# An antibody Fv against TrmO: mutations at a surface of strands and loops

The binder covered a patch of β-strands and neighboring loops, mixing hydrophobic and charged side chains, on the tRNA methyltransferase TrmO from Desulforhopalus sp. IMCC35007. All structures and binding outcomes here were computed, and none was measured.

Target sequence: MERPQLDIIGVVHDDIKHRKDAPKNYSESRHTGVLEIYSQYTEGIRDIVAGQTIVVLFWFHKSARDVLTVYPRGDQSKGLRGVFSTRSPARPNPIAISELEVCSVEGNFLKVVGLDVLDGTPIVDIKKKID

Starting design: VH: QVQLVQSGAEVKKPGASVKVSCKASGYTLSDYPMSWVRQAPGQGLEWMGVIFPFGLTKYAQKLQGRVTMTTDTSTSTAYMELRSLRSDDTAVYYCARRLDPYLDVWGQGTTVTVSS VL: DIQMTQSPSSLSASVGDRVTITCRASEDIDDNASWYQQKPGKAPKLLIYAADNLHTGVPSRFSGSGSGTDFTLTISSLQPEDFATYYCQQDEGYSTFGQGTKLEIK

Backbone model:
């Protein structure tokens, strides 16, 4: 089987420059920012409107990819956990997930609330939120 | 036809400010980021910054604190203001529409001369 | 900041020659490289976007290649009107240009 390749469909623009400035997770975040979706994918966002919550998948290209266990949140007192039972970015495919509220749409740009990722983070997918 | 038309040449003294306008036609200004690029005499292109939809800006580190980029959607015009001018700010200033991180339409350029 | 190192800085060639200009990014930029042509007294003009896509109206003798950190602009058969300065650019929100390559006709 051929190795799958992801297409980067867009990029995050926000004011979070360093990991220390980021919210701990999206459920705590009130940060606004802009999702740029590249123009070749315009039809894919045609039905996204203000007021929706969208599920966005990011690529953390600088995370370690040869790790299968981590201490949750770096807390060694919790013991090692398998990465697939965590939200750690250190994992074989460093795909991150956030639920973001859409504030407005202009062209191929989505203004969103709830960002917890660094400026310049690649976007690999957007999905409908399912309850 | 997408077109960007810039304001005319300016002569300024050190310490002054300059505000260059860039009027867009043939498309909706607020749907695309606008980048600003300058070129000193005999030198290469220098990226200055970009204004995204919703007013988010990113500026070159060396210009941070001296530059402000804005848009006025009612007049379809982008603006770049550079403050505290120095002689090495003498350049041609371009606006350019950013499409899928490349600059597909450029203004004609605005010459700014800073002389004591 | 991602630096774009362009080479050569200048190049002399004859009409009909194959010309190659290279650009190296200081970090992996995937295919987010573009190429511009600038003639004296004129604004730059987009030639190539996303590393290897020809912009509308650009002659087919121009081509781009590369991904990651190494990118190439090629002119397969140089014409008199190709006498210009060429720039590469990366843009991942913050952007930088290469230093430029001045192409002169012998």
């Amino acid at each position: 089987m051929e190795r799958p390749q992801l297409d980067i469909i867009g990029v995050v623009h926000d004011d979070i420059k360093h990991r220390k400035d980021a919210p701990k997770n999206y459920s705590e975040s009130r940060h606004t920012g802009v999702l740029e979706i590249y123009s070749q994918y315009t039809e894919g966002i045609r039905d996204i409107v203000a007021g929706q919550t969208i599920v966005v998948l990011f690529w953390f290209h600088k995370s370690a990819r040869d790790v299968l266990t981590v201490y949750p949140r770096g807390d060694q007192s919790k013991g090692l956990r398998g990465v697939f039972s965590t939200r750690s970015p250190a994992r074989p495919n460093p795909i991150a997930i956030s639920e973001l509220e859409v504030c407005s749409v202009e062209g191929n740009f989505l203004k969103v609330v709830g960002l917890d990722v660094l400026d310049g983070t690649p976007i690999v997918d957007i999905k409908k939120k399912i309850d | 036809q997408v077109q960007l038309v810039q304001s005319g040449a300016e002569v300024k003294k050190p310490g002054a400010s300059v505000k260059v306008s860039c009027k867009a036609s043939g498309y909706t200004l607020s749907d695309y980021p606008m980048s600003w690029v300058r070129q000193a005499p005999g030198q290469g292109l220098e990226w200055m910054g970009v204004i995204f939809p919703f007013g988010l800006t990113k500026y070159a580190q060396k210009l941070q604190g001296r530059v402000t980029m804005t848009t006025d959607t009612s007049t379809s015009t982008a603006y770049m203001e550079l403050r505290s001018l120095r002689s090495d700010d003498t350049a041609v200033y371009y606006c350019a529409r950013r499409l899928d991180p490349y600059l597909d339409v450029w203004g004609q350029g605005t010459t700014v001369t800073v002389s004591s | 900041d991602i630096q774009m190192t362009q080479s050569p800085s200048s190049l002399s060639a004859s009409v009909g020659d194959r010309v190659t200009i290279t650009c190296r990014a200081s970090e992996d930029i995937d295919d987010n490289a573009s190429w511009y042509q600038q003639k004296p007294g004129k604004a730059p003009k987009l030639l190539i976007y996303a590393a290897d896509n020809l912009h509308t109206g650009v002659p087919s003798r121009f081509s781009g290649s590369g991904s990651g950190t190494d990118f190439t602009l090629t002119i397969s058969s140089l014409q008199p009107e190709d006498f210009a300065t060429y720039y590469c650019q990366q843009d991942e929100g913050y952007s930088t240009f290469g230093q430029g390559t001045k192409l002169e006709i012998k």

Numbering runs sequentially along each chain and follows no antibody scheme. Binder residues are marked heavy or light. Each step mutated the parent sequence, meaning the best design up to that point.

## 1. Heavy K58Y

Heavy K58Y was predicted to be strongly unfavorable for binding. The CDR-H2 lysine had formed a salt bridge with target D119, while lying against target H13 and hydrogen-bonding to it. With tyrosine, the complex could not be modelled reliably, perhaps because a neutral ring cannot replace that charge pairing.

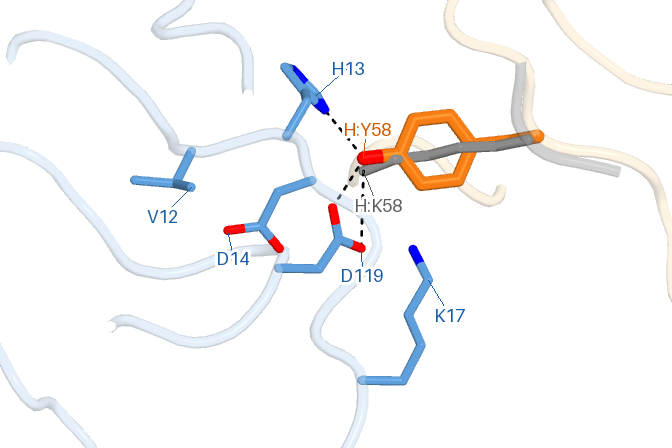
Heavy K58Y near target H13 and D119, with the old side chain gray, the new one orange and target residues blue. Throughout, dashed lines are the polar contacts of just the one model drawn; the text follows the consensus of the predictions, so the two can differ.

## 2. Heavy P53M

Compared with the parent sequence, the binder carrying heavy P53M showed a large loss of predicted affinity. Proline in CDR-H2 had rested on target F109, whereas methionine gave no dependable binding geometry. The longer side chain may have crowded the site, or the loop may have needed proline's rigidity.

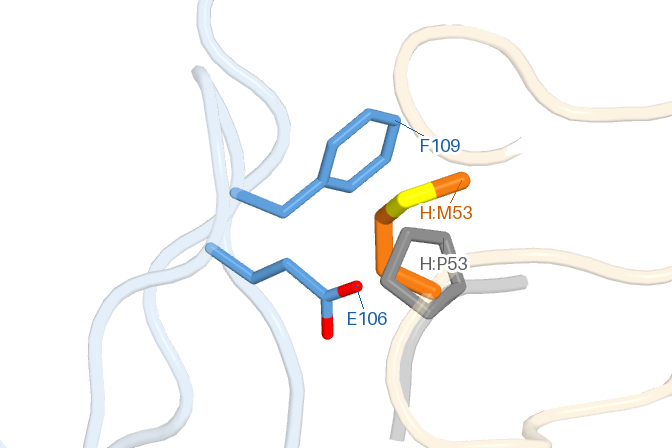
Heavy P53M beside target E106 and F109.

## 3. Heavy Y102R

Once heavy Y102R was introduced, the modelled interaction strengthened. Neither residue at this CDR-H3 position touched the target consistently, so the contacts did not explain the gain. The mutation entered the parent sequence.

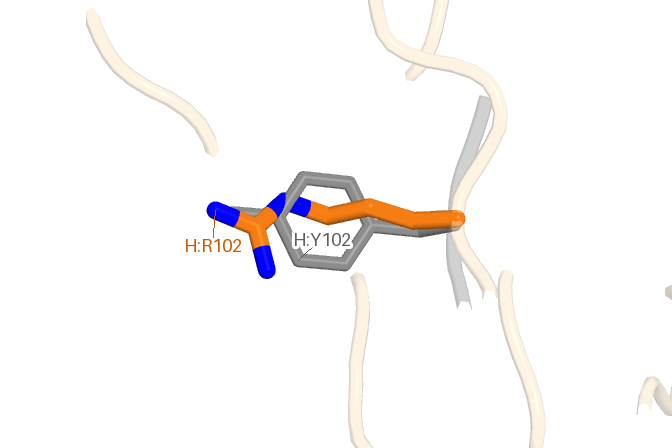
Heavy Y102R, with no target residue near enough to be drawn.

## 4. Heavy F54M

Heavy F54M yielded a much looser binder in the prediction. The CDR-H2 phenylalanine had spread across target V34, S104, V105, E106, F109 and K111. Methionine kept only the E106, F109 and K111 contacts, suggesting that a flexible chain covered this patch less well than a broad ring.

Elsewhere, light E27 gained a salt bridge with target K62, and heavy D31 no longer sat close to the like charge of target E106. These changes did not rescue the design.

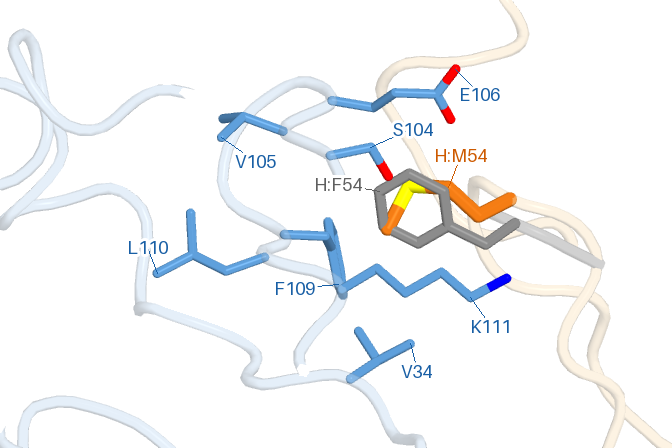
Heavy F54M among target V34, S104, V105, E106, F109 and K111.

## 5. Heavy D31L

With heavy D31L, predicted binding held about steady. The CDR-H1 aspartate had touched target G107 and hydrogen-bonded to its backbone, but had also placed a negative charge near target E106. Leucine removed that charge and lay against E106, while the G107 contacts and the hydrogen bond from heavy S30 to E106 disappeared. Gains and losses may have cancelled, and aspartate stayed.

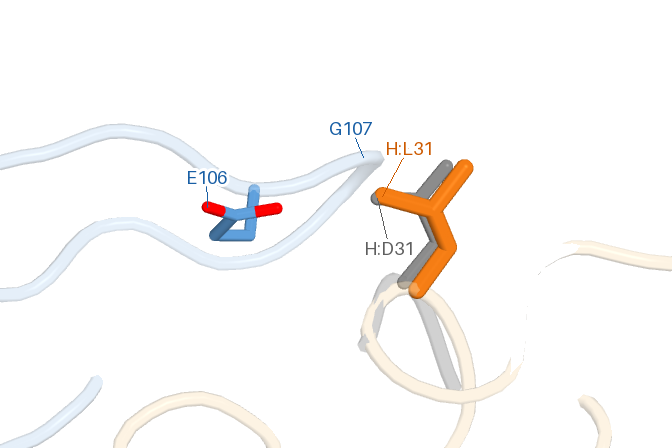
Heavy D31L next to target E106 and G107.

## 6. Heavy P53W

Heavy P53W sharply worsened the computed affinity. Where proline had met target F109, tryptophan left the binder without a trustworthy placement. As with methionine, added bulk or a less constrained backbone could have been responsible.

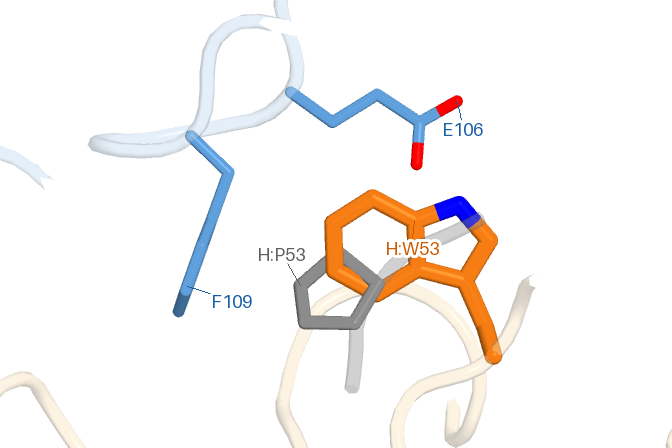
Heavy P53W alongside target E106 and F109.

## 7. Heavy D100M

Heavy D100M was, by prediction, highly unfavorable. The CDR-H3 aspartate had contacted target Y38 and S39, hydrogen-bonding to both the backbone and side chain of S39, despite lying near the negative target E36. Methionine leaned on E36 and Y38 but lost S39. Those hydrogen bonds apparently mattered more than relief from charge repulsion.

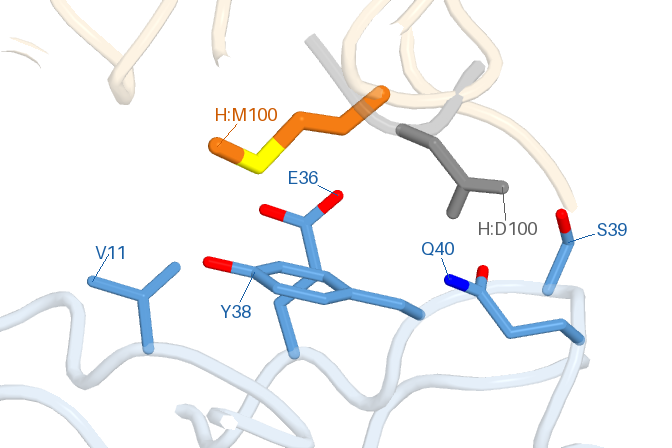
Heavy D100M near target E36, Y38 and S39.

## 8. Heavy S30R

Relative to the parent sequence, the binder carrying heavy S30R showed essentially no change in predicted affinity. In CDR-H1, serine's hydrogen bond to target E106 gave way to arginine resting against that residue, and heavy D31 was no longer close to E106's charge. Despite the opposite charges, arginine formed no salt bridge. Serine was retained.

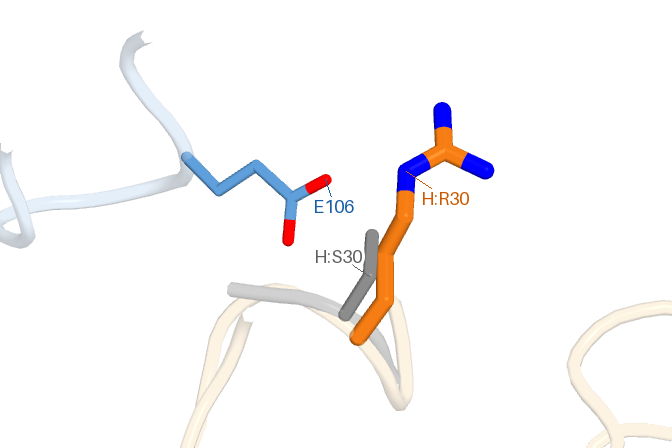
Heavy S30R and target E106.

## 9. Heavy F52A

After heavy F52A was introduced, the computed interaction weakened greatly. This CDR-H2 phenylalanine had lain against target H13 and F109, and the alanine variant could not be positioned with confidence. A methyl group was probably too small to span the two target rings.

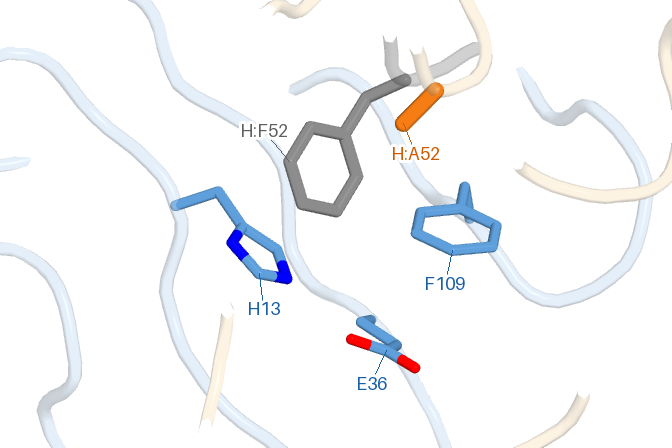
Heavy F52A near target H13, E36 and F109.

## 10. Heavy P53Y

Heavy P53Y produced a binder expected to be far looser. Proline's contact with target F109 again gave way to an uncertain complex. Methionine, tryptophan and tyrosine had all fared alike, consistent with a need for something compact or rigid, although these variants could not separate the two explanations.

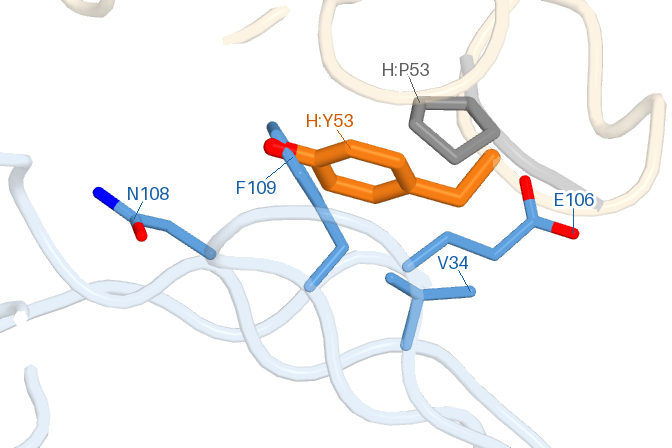
Heavy P53Y laid onto the earlier design's pose, near target V34, E106, N108 and F109.

## 11. Heavy D31H

Introducing heavy D31H gave tighter predicted binding. Histidine gave up aspartate's hydrogen bond to the target G107 backbone, but removed the negative charge beside target E106 and nestled against both residues. Unlike leucine, it preserved contact with G107 and the heavy S30 hydrogen bond, which may explain why it helped where charge removal alone had not. It joined heavy Y102R in the parent sequence.

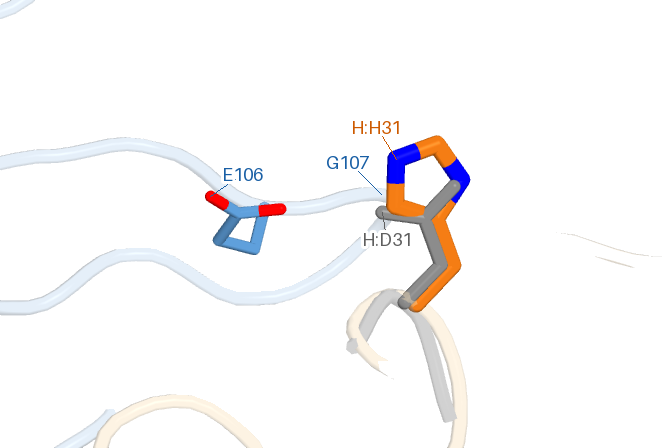
Heavy D31H beside target E106 and G107.

## 12. Heavy F54G

Heavy F54G lowered the modelled affinity severely. Phenylalanine had covered target V34, S104, V105, E106, F109, L110 and K111, whereas glycine only grazed K111. Together with the methionine result, this suggested that the ring's broad coverage anchored the interface.

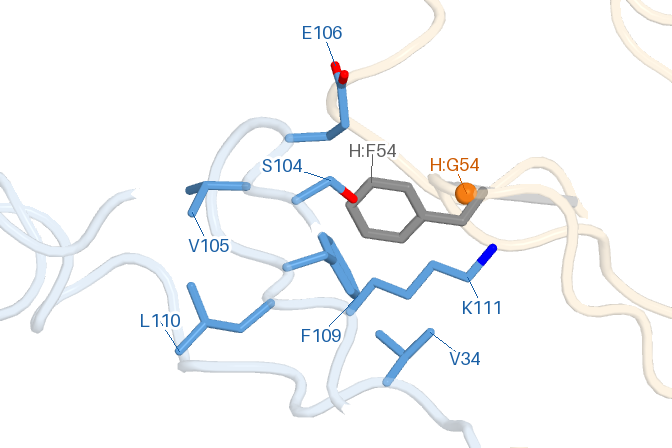
Heavy F54G among target V34, S104, V105, E106, F109, L110 and K111.

## 13. Heavy S30T

Heavy S30T had no appreciable effect on predicted binding. Threonine kept a hydroxyl and the hydrogen bond to target E106, and its extra methyl brought no evident benefit. The parent sequence kept serine.

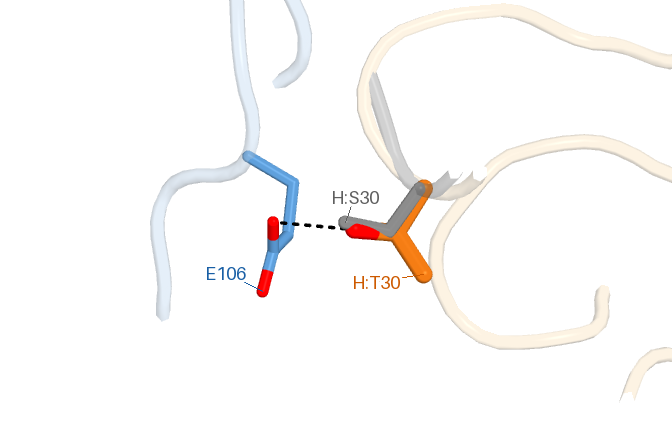
Heavy S30T next to target E106.

## 14. Heavy P101H

Against the parent sequence, the binder carrying heavy P101H showed a gain in predicted affinity. The CDR-H3 proline had made no lasting contact with the target, while histidine reached target Y38. Ring-to-ring contact plausibly supplied the gain, though freeing the backbone may also have contributed. The mutation was kept.

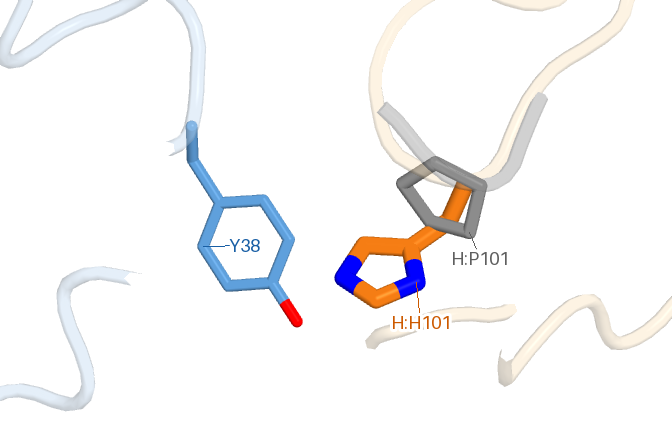
Heavy P101H beside target Y38.

## The resulting design

The best design carried heavy D31H+P101H+Y102R. It was predicted to bind far better than the starting design, and its interface was modelled with confidence.

Final sequence: VH: QVQLVQSGAEVKKPGASVKVSCKASGYTLSHYPMSWVRQAPGQGLEWMGVIFPFGLTKYAQKLQGRVTMTTDTSTSTAYMELRSLRSDDTAVYYCARRLDHRLDVWGQGTTVTVSS VL: DIQMTQSPSSLSASVGDRVTITCRASEDIDDNASWYQQKPGKAPKLLIYAADNLHTGVPSRFSGSGSGTDFTLTISSLQPEDFATYYCQQDEGYSTFGQGTKLEIK

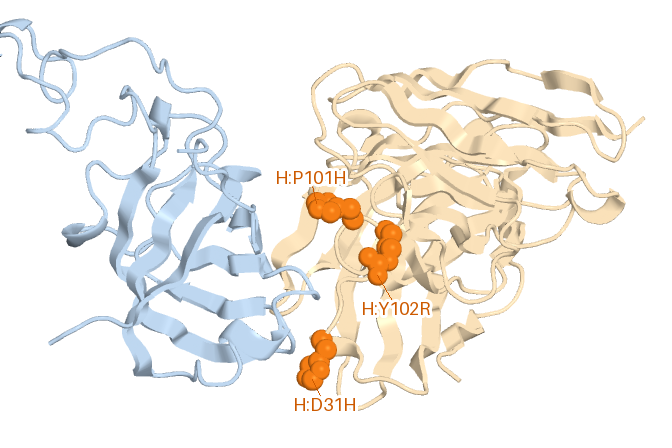
The whole final complex, with the target pale blue, the binder pale orange and side chains that differ from the start shown as orange spheres.

## What this target wants from a binder

The predictions favored an intact CDR-H2 core: aromatic heavy F52 against target H13 and F109, compact heavy P53 on F109, and broad heavy F54 across the strands bearing target V34, S104 to E106 and F109 to K111. They also favored polar partners around that core, with heavy K58 pairing with target D119 and heavy D100 hydrogen-bonding to target S39. Heavy P33 on target F109, heavy L56 on target H13, the heavy R98 salt bridge to target E36 and the light Y94 hydrogen bond to target K17 were present at both start and finish, but went untested.

Predicted gains came from the periphery: histidine at heavy 31 against target E106 and G107, histidine at heavy 101 against target Y38, and, for unexplained reasons, arginine at heavy 102. Heavy 30 accepted serine, threonine or arginine about equally. The predictions argued against giving up the rings at heavy 52 and 54, putting bulky residues at heavy 53, or trading the charged side chains at heavy 58 and 100 for largely hydrophobic ones.